The target is bacterial DNA protection during starvation protein 2: MAGHVNIGIPEKNRKEVCKLLQVILANEYVLYTKTLNFHWNVEDRQFHDFHEFFKDQYEMLFVIVDDVAERIRSLGTKSHGSLTEFAKSTTLKEKAVDGMDGIEMIAQLLKDHETVIHQLREDQDTAMELGDQGTNNFLISLIEKHEKTAWMLRSHLVK

The starting design is a 79-residue minibinder: SRKITVEEVEKLYEKYIGFVEGEQREELEEKLEELKANPDLSKVELLILLPILRNVPGIEDKPELQEEYEEIRKAIRAQ

Structure prediction before any mutation:
């Protein structure tokens, strides 16, 4: 019937997967917001390059945010959708941009993407253990996107 | 295999709270109260409560606490 989710994953397990996804959603939204902040506020000799690079990132992150929320919905749970809920669930930290140049912004985002990658790597195992191969595959795809972004960020940090 | 209780996660939180200050300390104290109120949290709920500890300022100088964190995390995952 409409409203009842019958997809071969027990309701108890779907609710547990959604608890993971709510934290992921919060982290993706905070990362999106931090990337917007840097896009808006960067002051650097390489302004145009950073401004455009951060734009490409937050556009990708916006799609990821929507995809995570819709996965929660497809498993039968209402997603979080308020800044208060995201702030309470996130494991990322925000800092003021005062005195931060483009390279420091890159370094901050790299650390955040790596934090998200570590969490996703653990969570995809948990989704598989709960019988949710769809969420496992989805989270693995997010790992790859974040790893690509992390490589691009890391390439700005000259050794 | 080792089974981790909610109380063991509470004790870990208390150790972290002992050196954290300001708004982050208040956040950890709020989560500790949730732990105390819910002695039957699931494996997933416990795993959700651990990553916030990983990012606290000052943890870099506390390798024994980092080891305890990892032992608890691994034990929860093995459940």
């Amino acid at each position: 019937m409409a409203g009842h989710v019958n997809i071969g994953i027990p309701e108890k397990n779907r609710k547990e997967v959604c608890k993971l996804l709510q934290v992921i959603l919060a982290n993706e939204y905070v990362l999106y917001t931090k990337t917007l902040n840097f896009h808006w506020n960067v002051e650097d000799r390489q302004f145009h390059d950073f401004h455009e690079f951060f734009k490409d990132q937050y556009e990708m992150l916006f799609v990821i945010v929507d995809d995570v929320a819709e996965r929660i919905r497809s498993l039968g749970t209402k997603s979080h959708g308020s800044l208060t809920e995201f702030a309470k669930s996130t494991t990322l930290k925000e800092k003021a941009v005062d005195g931060m140049d483009g390279i420091e912004m890159i370094a901050q985002l790299l650390k955040d993407h790596e934090t998200v990658i570590h969490q996703l790597r653990e969570d995809q195992d948990t989704a598989m253990e709960l019988g949710d191969q769809g969420t496992n595959n989805f989270l693995i795809s997010l790992i790859e996107k974040h790893e690509k972004t992390a490589w691009m960020l890391r390439s700005h940090l000259v050794k | 295999s080792r089974k981790i209780t909610v109380e063991e996660v509470e004790k870990l939180y208390e150790k972290y709270i002992g050196f954290v200050e300001g708004e982050q300390r208040e956040e950890l104290e709020e989560k500790l109260e949730e732990l105390k109120a819910n002695p039957d949290l699931s494996k997933v709920e416990l795993l959700i409560l651990l990553p916030i500890l990983r990012n606290v300022p000052g943890i870099e100088d506390k390798p024994e606490l980092q080891e305890e964190y990892e032992e608890i995390r691994k034990a929860i995952r093995a459940q």

The site is mostly helical. The target's Leu20 and Val23 form a small hydrophobic patch beside Glu16 and Lys19, an acidic stretch runs from Glu122 to Glu129, and Lys93 sits on a loop. The binder starts with helix 3 on the patch, helix 4 along the acidic stretch and helix 2 reaching the loop. All structures and outcomes here are computed predictions, and none has been measured.

The first mutant changes the binder's serine 42 to histidine and isoleucine 48 to aspartate. Ser42, in the loop before helix 3, hydrogen-bonds to the target's Glu16, while Ile48, on that helix, rests against Lys19, Leu20 and Val23. The pair ranks lower, so the starting design remains the current lead. No reliable binding pose emerges. A carboxylate on a hydrophobic patch is a plausible cause, though the histidine may contribute.

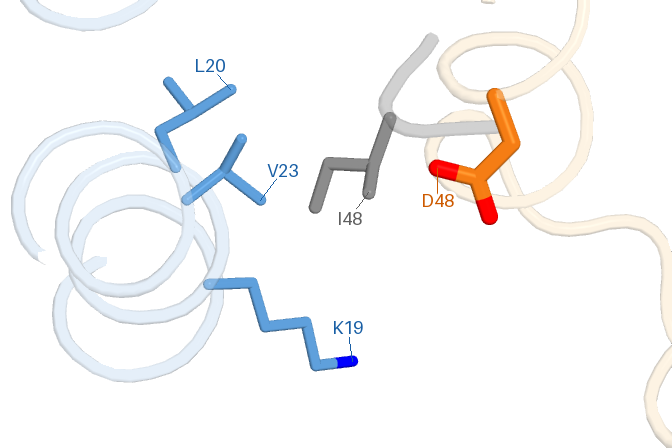
Isoleucine 48 to aspartate, overlaid on the earlier pose, with the old side chain gray, the new one orange and the target's Lys19, Leu20 and Val23 blue. In every panel, a dashed line is a polar contact in that particular model; some don't hold up in repeat predictions, and the text doesn't count them.

Proline 51 to arginine replaces a helix 3 residue that has no lasting contact with the target. This is predicted to boost binding, and the mutant becomes the current lead. Arg51 lies against the target's Gln119 and forms salt bridges with Glu122 and Asp123. Elsewhere, the binder's Gln24 gains a hydrogen bond to Lys93, and its Arg54 engages His118. Reaching the acidic stretch probably helps, as may removing a proline from a helix.

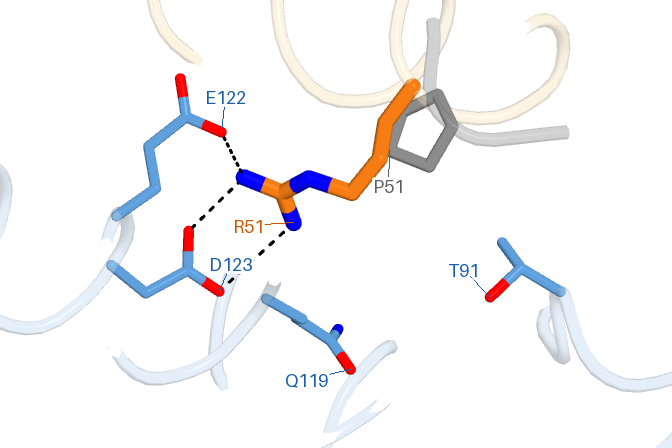
Proline 51 to arginine, with the target's Thr91, Gln119, Glu122 and Asp123.

Next come glutamate 27 to tyrosine and isoleucine 48 to tyrosine. Glu27, on helix 2, makes a salt bridge with the target's Lys93, and Ile48 covers the hydrophobic patch. The mutant ranks far lower and is dropped. It cannot be placed on the target with confidence. Tyrosine may be too bulky for the space isoleucine fills, but the effect of removing Glu27 cannot be separated out.

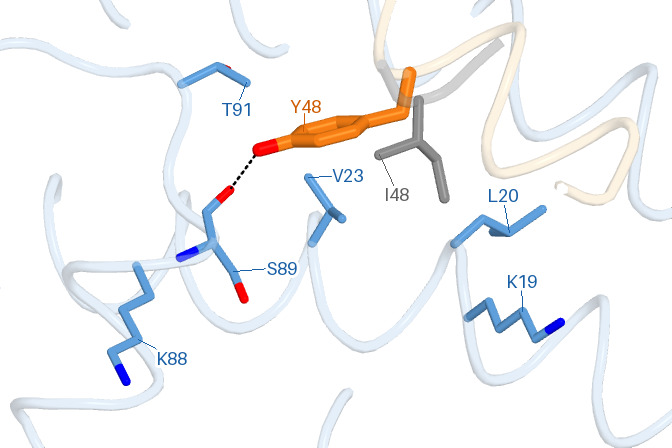
Isoleucine 48 to tyrosine, among target residues including Lys19, Leu20 and Val23.

Another mutant combines glutamine 24 to lysine with arginine 77 to isoleucine. Gln24, on helix 2, hydrogen-bonds to the target's Lys93, while Arg77, on helix 4, bonds to Thr126 and pairs with Glu129. The ranking hardly moves, and neither mutation is kept. Lys24 has no steady partner, and Ile77 leans on Glu129. The binder's Lys43 and Ile48 lose contacts while its Val44 and Tyr69 gain some, so the changes may cancel.

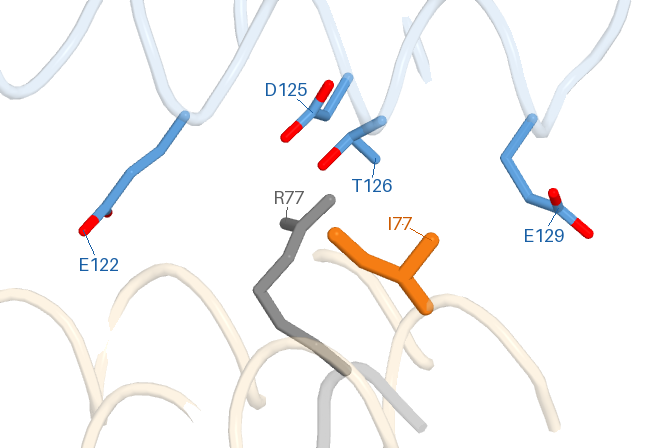
Arginine 77 to isoleucine, with the target's Glu122, Asp125, Thr126 and Glu129.

Glutamate 45 to aspartate and isoleucine 52 to leucine both fall on helix 3. Glu45 lies against the target's Lys19 in a salt bridge, and Ile52 only grazes Thr91. Predicted binding is about the same, so the current lead stays. Asp45 keeps the bridge but sits near the like-charged Glu16, Leu52 still just brushes Thr91, and the binder's Arg54 leaves His118. Both mutations preserve side-chain character, which probably explains the even result.

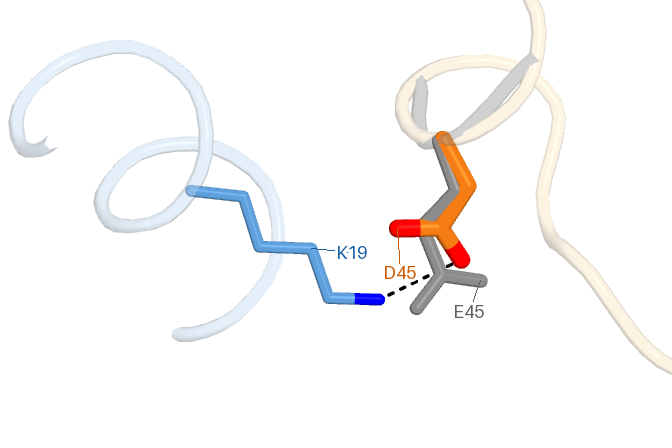
Glutamate 45 to aspartate, beside the target's Lys19.

Glutamine 24 to glutamate and arginine 77 to lysine revisit the hydrogen bond to the target's Lys93 and the contacts with Thr126 and Glu129. This mutant ranks higher, and both mutations carry forward. Lys77 retains the arginine's partners and adds a salt bridge to Asp125. Glu24 only skims Lys93 here, although opposite charges can attract without close contact. Better charge matching at either position could account for the gain.

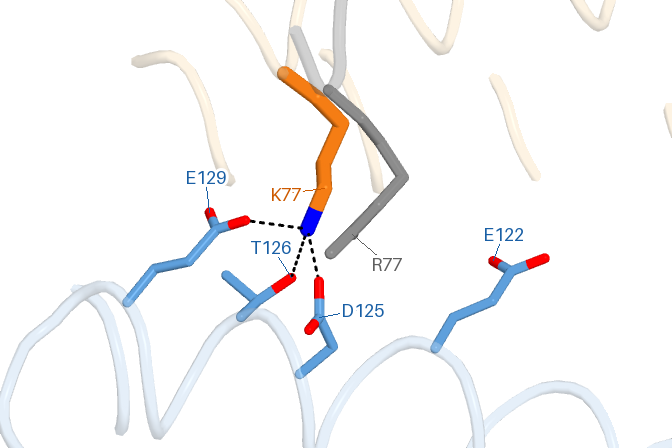
Arginine 77 to lysine, facing the target's Glu122, Asp125, Thr126 and Glu129.

Serine 42 to glutamate arrives with isoleucine 52 to glutamate. The serine hydrogen-bonds to the target's Glu16, and the isoleucine lightly touches Thr91. Together they are predicted to diminish binding sharply, and both are discarded. The mutant has no dependable pose. Repulsion between Glu42 and the target's Glu16 is one possibility, and a poorly accommodated charge at position 52 is another.

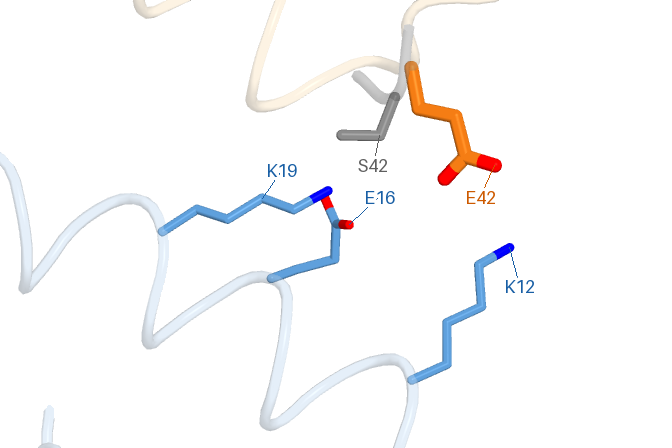
Serine 42 to glutamate, with the target's Lys12, Glu16 and Lys19.

Valine 44 to arginine alters a helix 3 residue nestled against the target's Glu16 and Leu20. It ranks far below the current lead and is not kept. With no trustworthy pose, the new contacts are unknown, but this mutation is alone responsible. The spot seems to need a compact, nonpolar side chain, even with an acidic neighbour that might attract arginine.

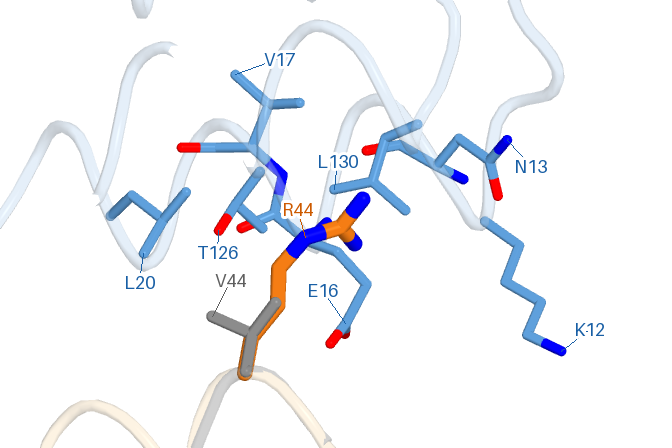
Valine 44 to arginine, overlaid on the earlier pose, among target residues including Glu16, Val17, Leu20 and Leu130.

The next pair is isoleucine 48 to lysine and arginine 54 to glutamate. Ile48 sits on the hydrophobic patch, and Arg54, further along helix 3, touches and hydrogen-bonds to the target's His118. A large drop in predicted binding rules the pair out, and no convincing pose is found. Every replacement of Ile48 has accompanied a loss, suggesting that the patch prefers an aliphatic partner, though each came with a second mutation.

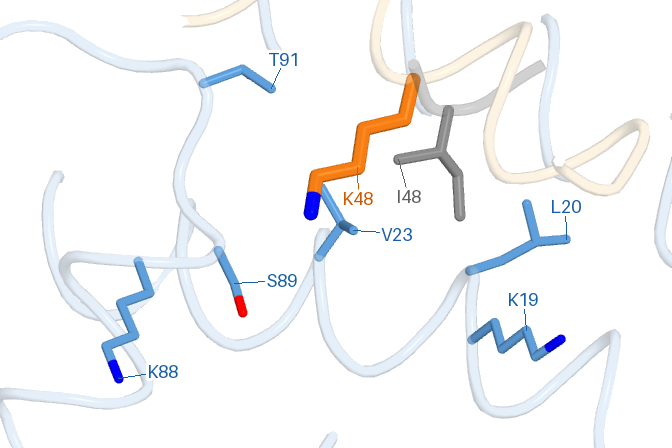
Isoleucine 48 to lysine, near target residues including Lys19, Leu20 and Val23.

Glutamate 24 to lysine is tried with lysine 77 to arginine. Glu24 is at the edge of contact with the target's Lys93, and Lys77 engages Asp125, Thr126 and Glu129. The mutant ranks much lower, leaving the current lead in place. Lys24 finds no regular partner, Arg77 lacks the Asp125 bridge, and the binder's Glu27 loses its bridge to Lys93. Swapping a negative charge for a positive one near Lys93 may be the larger cost, but this pair cannot establish that.

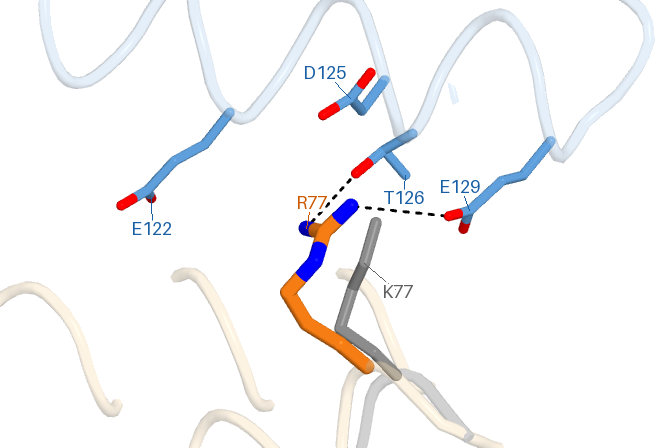
Lysine 77 to arginine, with the target's Glu122, Asp125, Thr126 and Glu129.

Leucine 49 to alanine trims a helix 3 residue that makes no consistent target contact. The ranking is essentially unchanged, and the mutant is set aside. Alanine makes no such contact either, so the interface appears not to depend on this side chain.

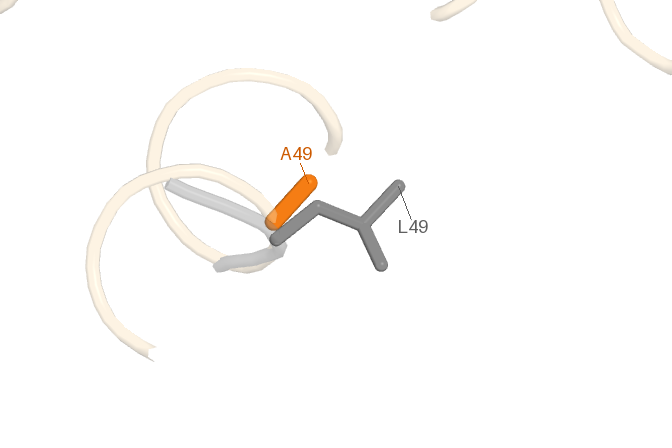
Leucine 49 to alanine, with no target residue close enough to draw.

Isoleucine 52 to tyrosine comes with isoleucine 76 to leucine. Ile52 scarcely reaches the target's Thr91, and Ile76, on helix 4, has no stable target contact. The combination is predicted to boost binding and becomes the current lead. Tyr52 settles against Ser89 and Thr91 and hydrogen-bonds to the Ser89 backbone. The binder's Lys31 gains a bond to the Lys88 backbone, while Arg54 releases His118 and Lys77 releases Thr126. Tyrosine's reach and hydroxyl offer a likely explanation, although Leu76 may play a part.

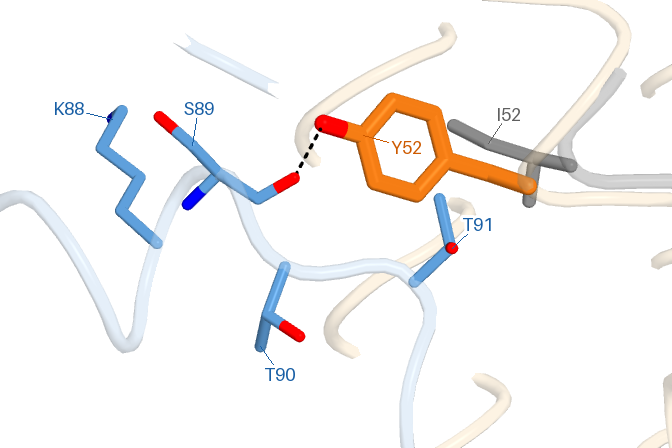
Isoleucine 52 to tyrosine, beside the target's Lys88, Ser89, Thr90 and Thr91.

Glutamate 7 to glutamine removes a charge from helix 1, at a position with no steady hold on the target. Predicted binding stays level, and the current lead is retained. Gln7 is similarly unengaged, which is presumably why the charge matters little.

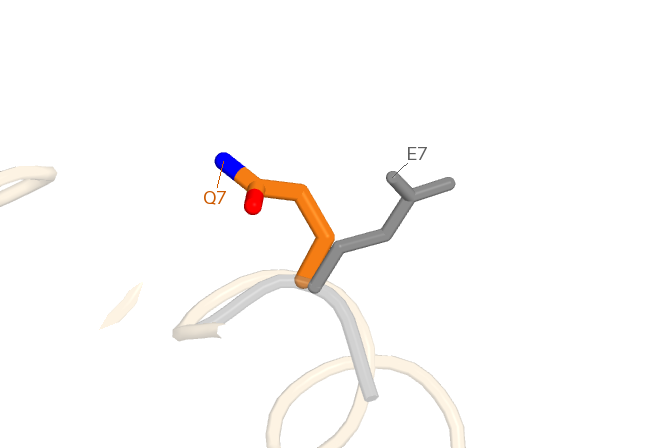
Glutamate 7 to glutamine, with no target residue within drawing distance.

Serine 42 to lysine changes only the loop residue that hydrogen-bonds to the target's Glu16. This mutant ranks far lower and is rejected. Despite their opposite charges, Lys42 forms no lasting contact with Glu16, or with any other target residue. Histidine and glutamate also appeared here in lower-ranking mutants, so serine's small size and short hydrogen-bonding reach may matter more than charge.

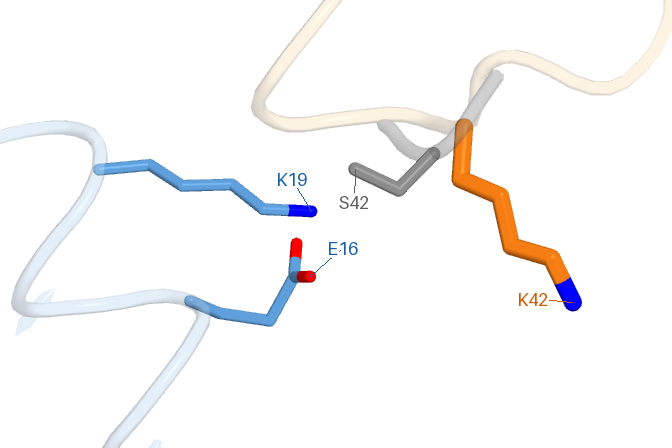
Serine 42 to lysine, with the target's Glu16 and Lys19.

Glutamate 24 to tryptophan is paired with arginine 51 to asparagine. In the current lead, Glu24 now forms a salt bridge with the target's Lys93, and Arg51 bridges to Glu122 and Asp123. The pair is predicted to diminish binding and is not adopted. Trp24 lies against Lys93, while Asn51 barely reaches Gln119 and Asp123. The binder's Tyr52 and Lys31 lose their holds on Ser89 and Lys88. New contacts from its Arg54, Asn55 and Lys77 apparently do not make up for these losses and the missing bridges.

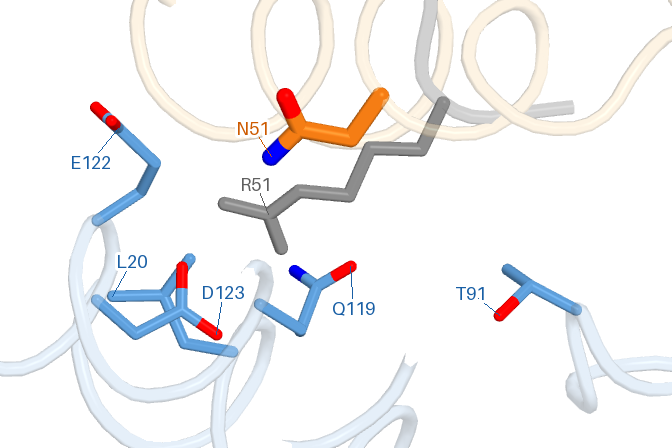
Arginine 51 to asparagine, near target residues including Gln119, Glu122 and Asp123.

Leucine 41 to proline, in the loop before helix 3, is combined with leucine 49 to alanine. Neither leucine touches the target consistently. The mutant ranks higher, so both mutations join the current lead. The new residues also lack steady target contacts, and although the binder's Arg51 now rests on Thr91, contacts offer little explanation. Since Ala49 alone was neutral earlier, proline may be helping by stiffening the loop beside Ser42.

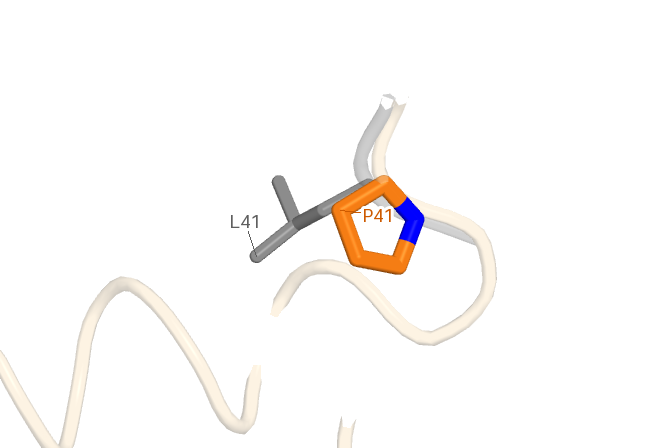
Leucine 41 to proline, with no target residue near enough to show.

Glutamate 7 to glutamine returns alongside lysine 77 to arginine. Glu7 has no regular target partner, and Lys77 at this point bridges to the target's Asp125. The result is roughly a tie, and neither mutation carries forward. Gln7 stays unengaged, while Arg77 trades Asp125 for a hydrogen bond to Thr126 and a bridge to Glu129. Either basic residue seems acceptable here, which points toward position 24 in the earlier steep loss involving Arg77.

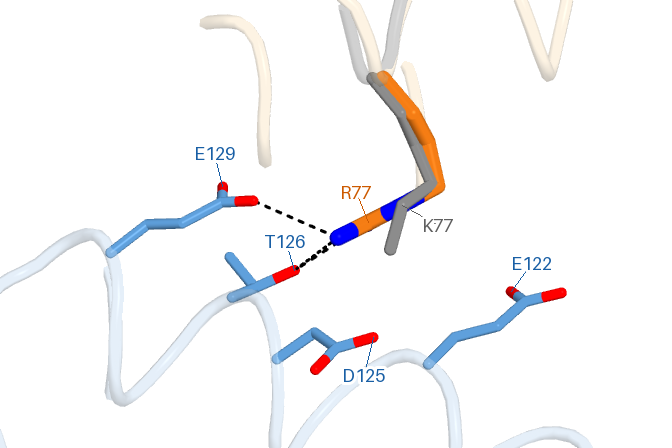
Lysine 77 to arginine, alongside the target's Glu122, Asp125, Thr126 and Glu129.

Glutamate 27 to lysine comes with arginine 51 to tyrosine. Glu27 pairs with the target's Lys93, while Arg51 lies against Thr91 and Gln119 and bridges to Glu122 and Asp123. The mutant is predicted to boost binding, and both mutations are kept. Lys27 hydrogen-bonds to the backbone of Ala87 and Thr90, and Tyr51 rests on Gln119 and Asp123, hydrogen-bonding to the latter. The binder's Glu30 also gains a bridge to Lys88, and its Asn55 a bond to Thr115. These contacts plausibly outweigh the lost bridges, though neither mutation can be credited alone.

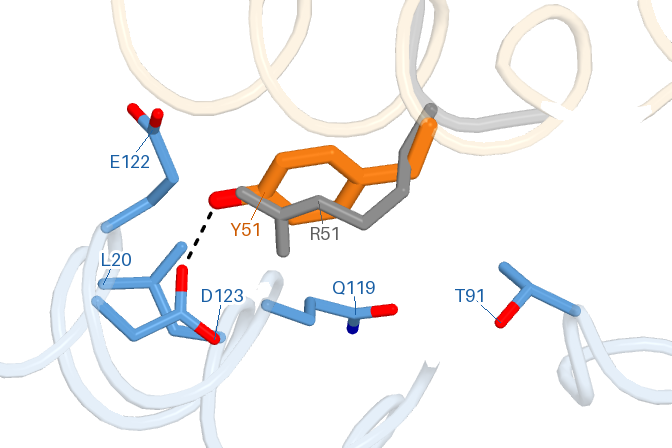
Arginine 51 to tyrosine, among target residues including Gln119, Glu122 and Asp123.

That mutant is the best design overall, ranking far higher than the start, with a confidently predicted interface: SRKITVEEVEKLYEKYIGFVEGEEREKLEEKLEELKANPDPSKVELLIALYYLRNVPGIEDKPELQEEYEEIRKALKAQ

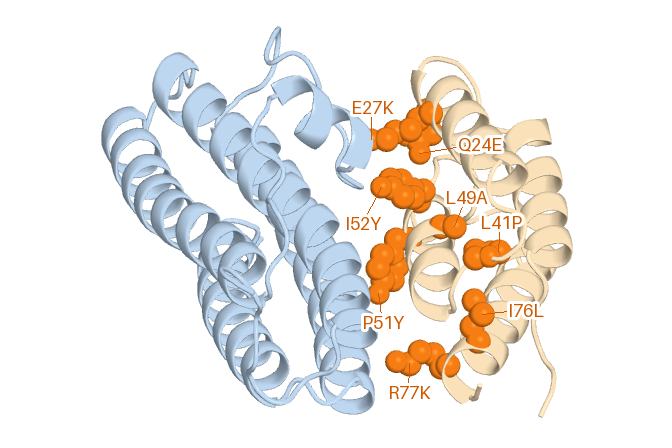
The final complex, with the target pale blue, the binder pale orange and side chains that differ from the start as orange spheres.

For this target, the predictions favor a compact aliphatic centre, with the binder's Val44 and Ile48 on the patch around Leu20. Beside it, they favor a small hydrogen-bonding serine at binder position 42 for Glu16, and accept either acidic residue at 45 for Lys19. Positions 51 and 52 do best with long side chains that can both pack and hydrogen-bond: tyrosine or arginine at 51 toward the target's Gln119 and Asp123, and tyrosine at 52 toward Ser89 and Thr91.

Around that centre, the favored design matches charges. Its Glu24, Glu30 and Glu34 meet the target's Lys93 and Lys88, its Lys43, Arg73 and Lys77 meet the acidic stretch, and its Lys27 bonds to the target's backbone. Proline at 41 may help indirectly. The predictions argue most directly against arginine at 44 and lysine at 42. On the weaker evidence of paired mutations, they also disfavor other large residues at 42, charged or aromatic residues at 48, and reversing the negative charge at 24.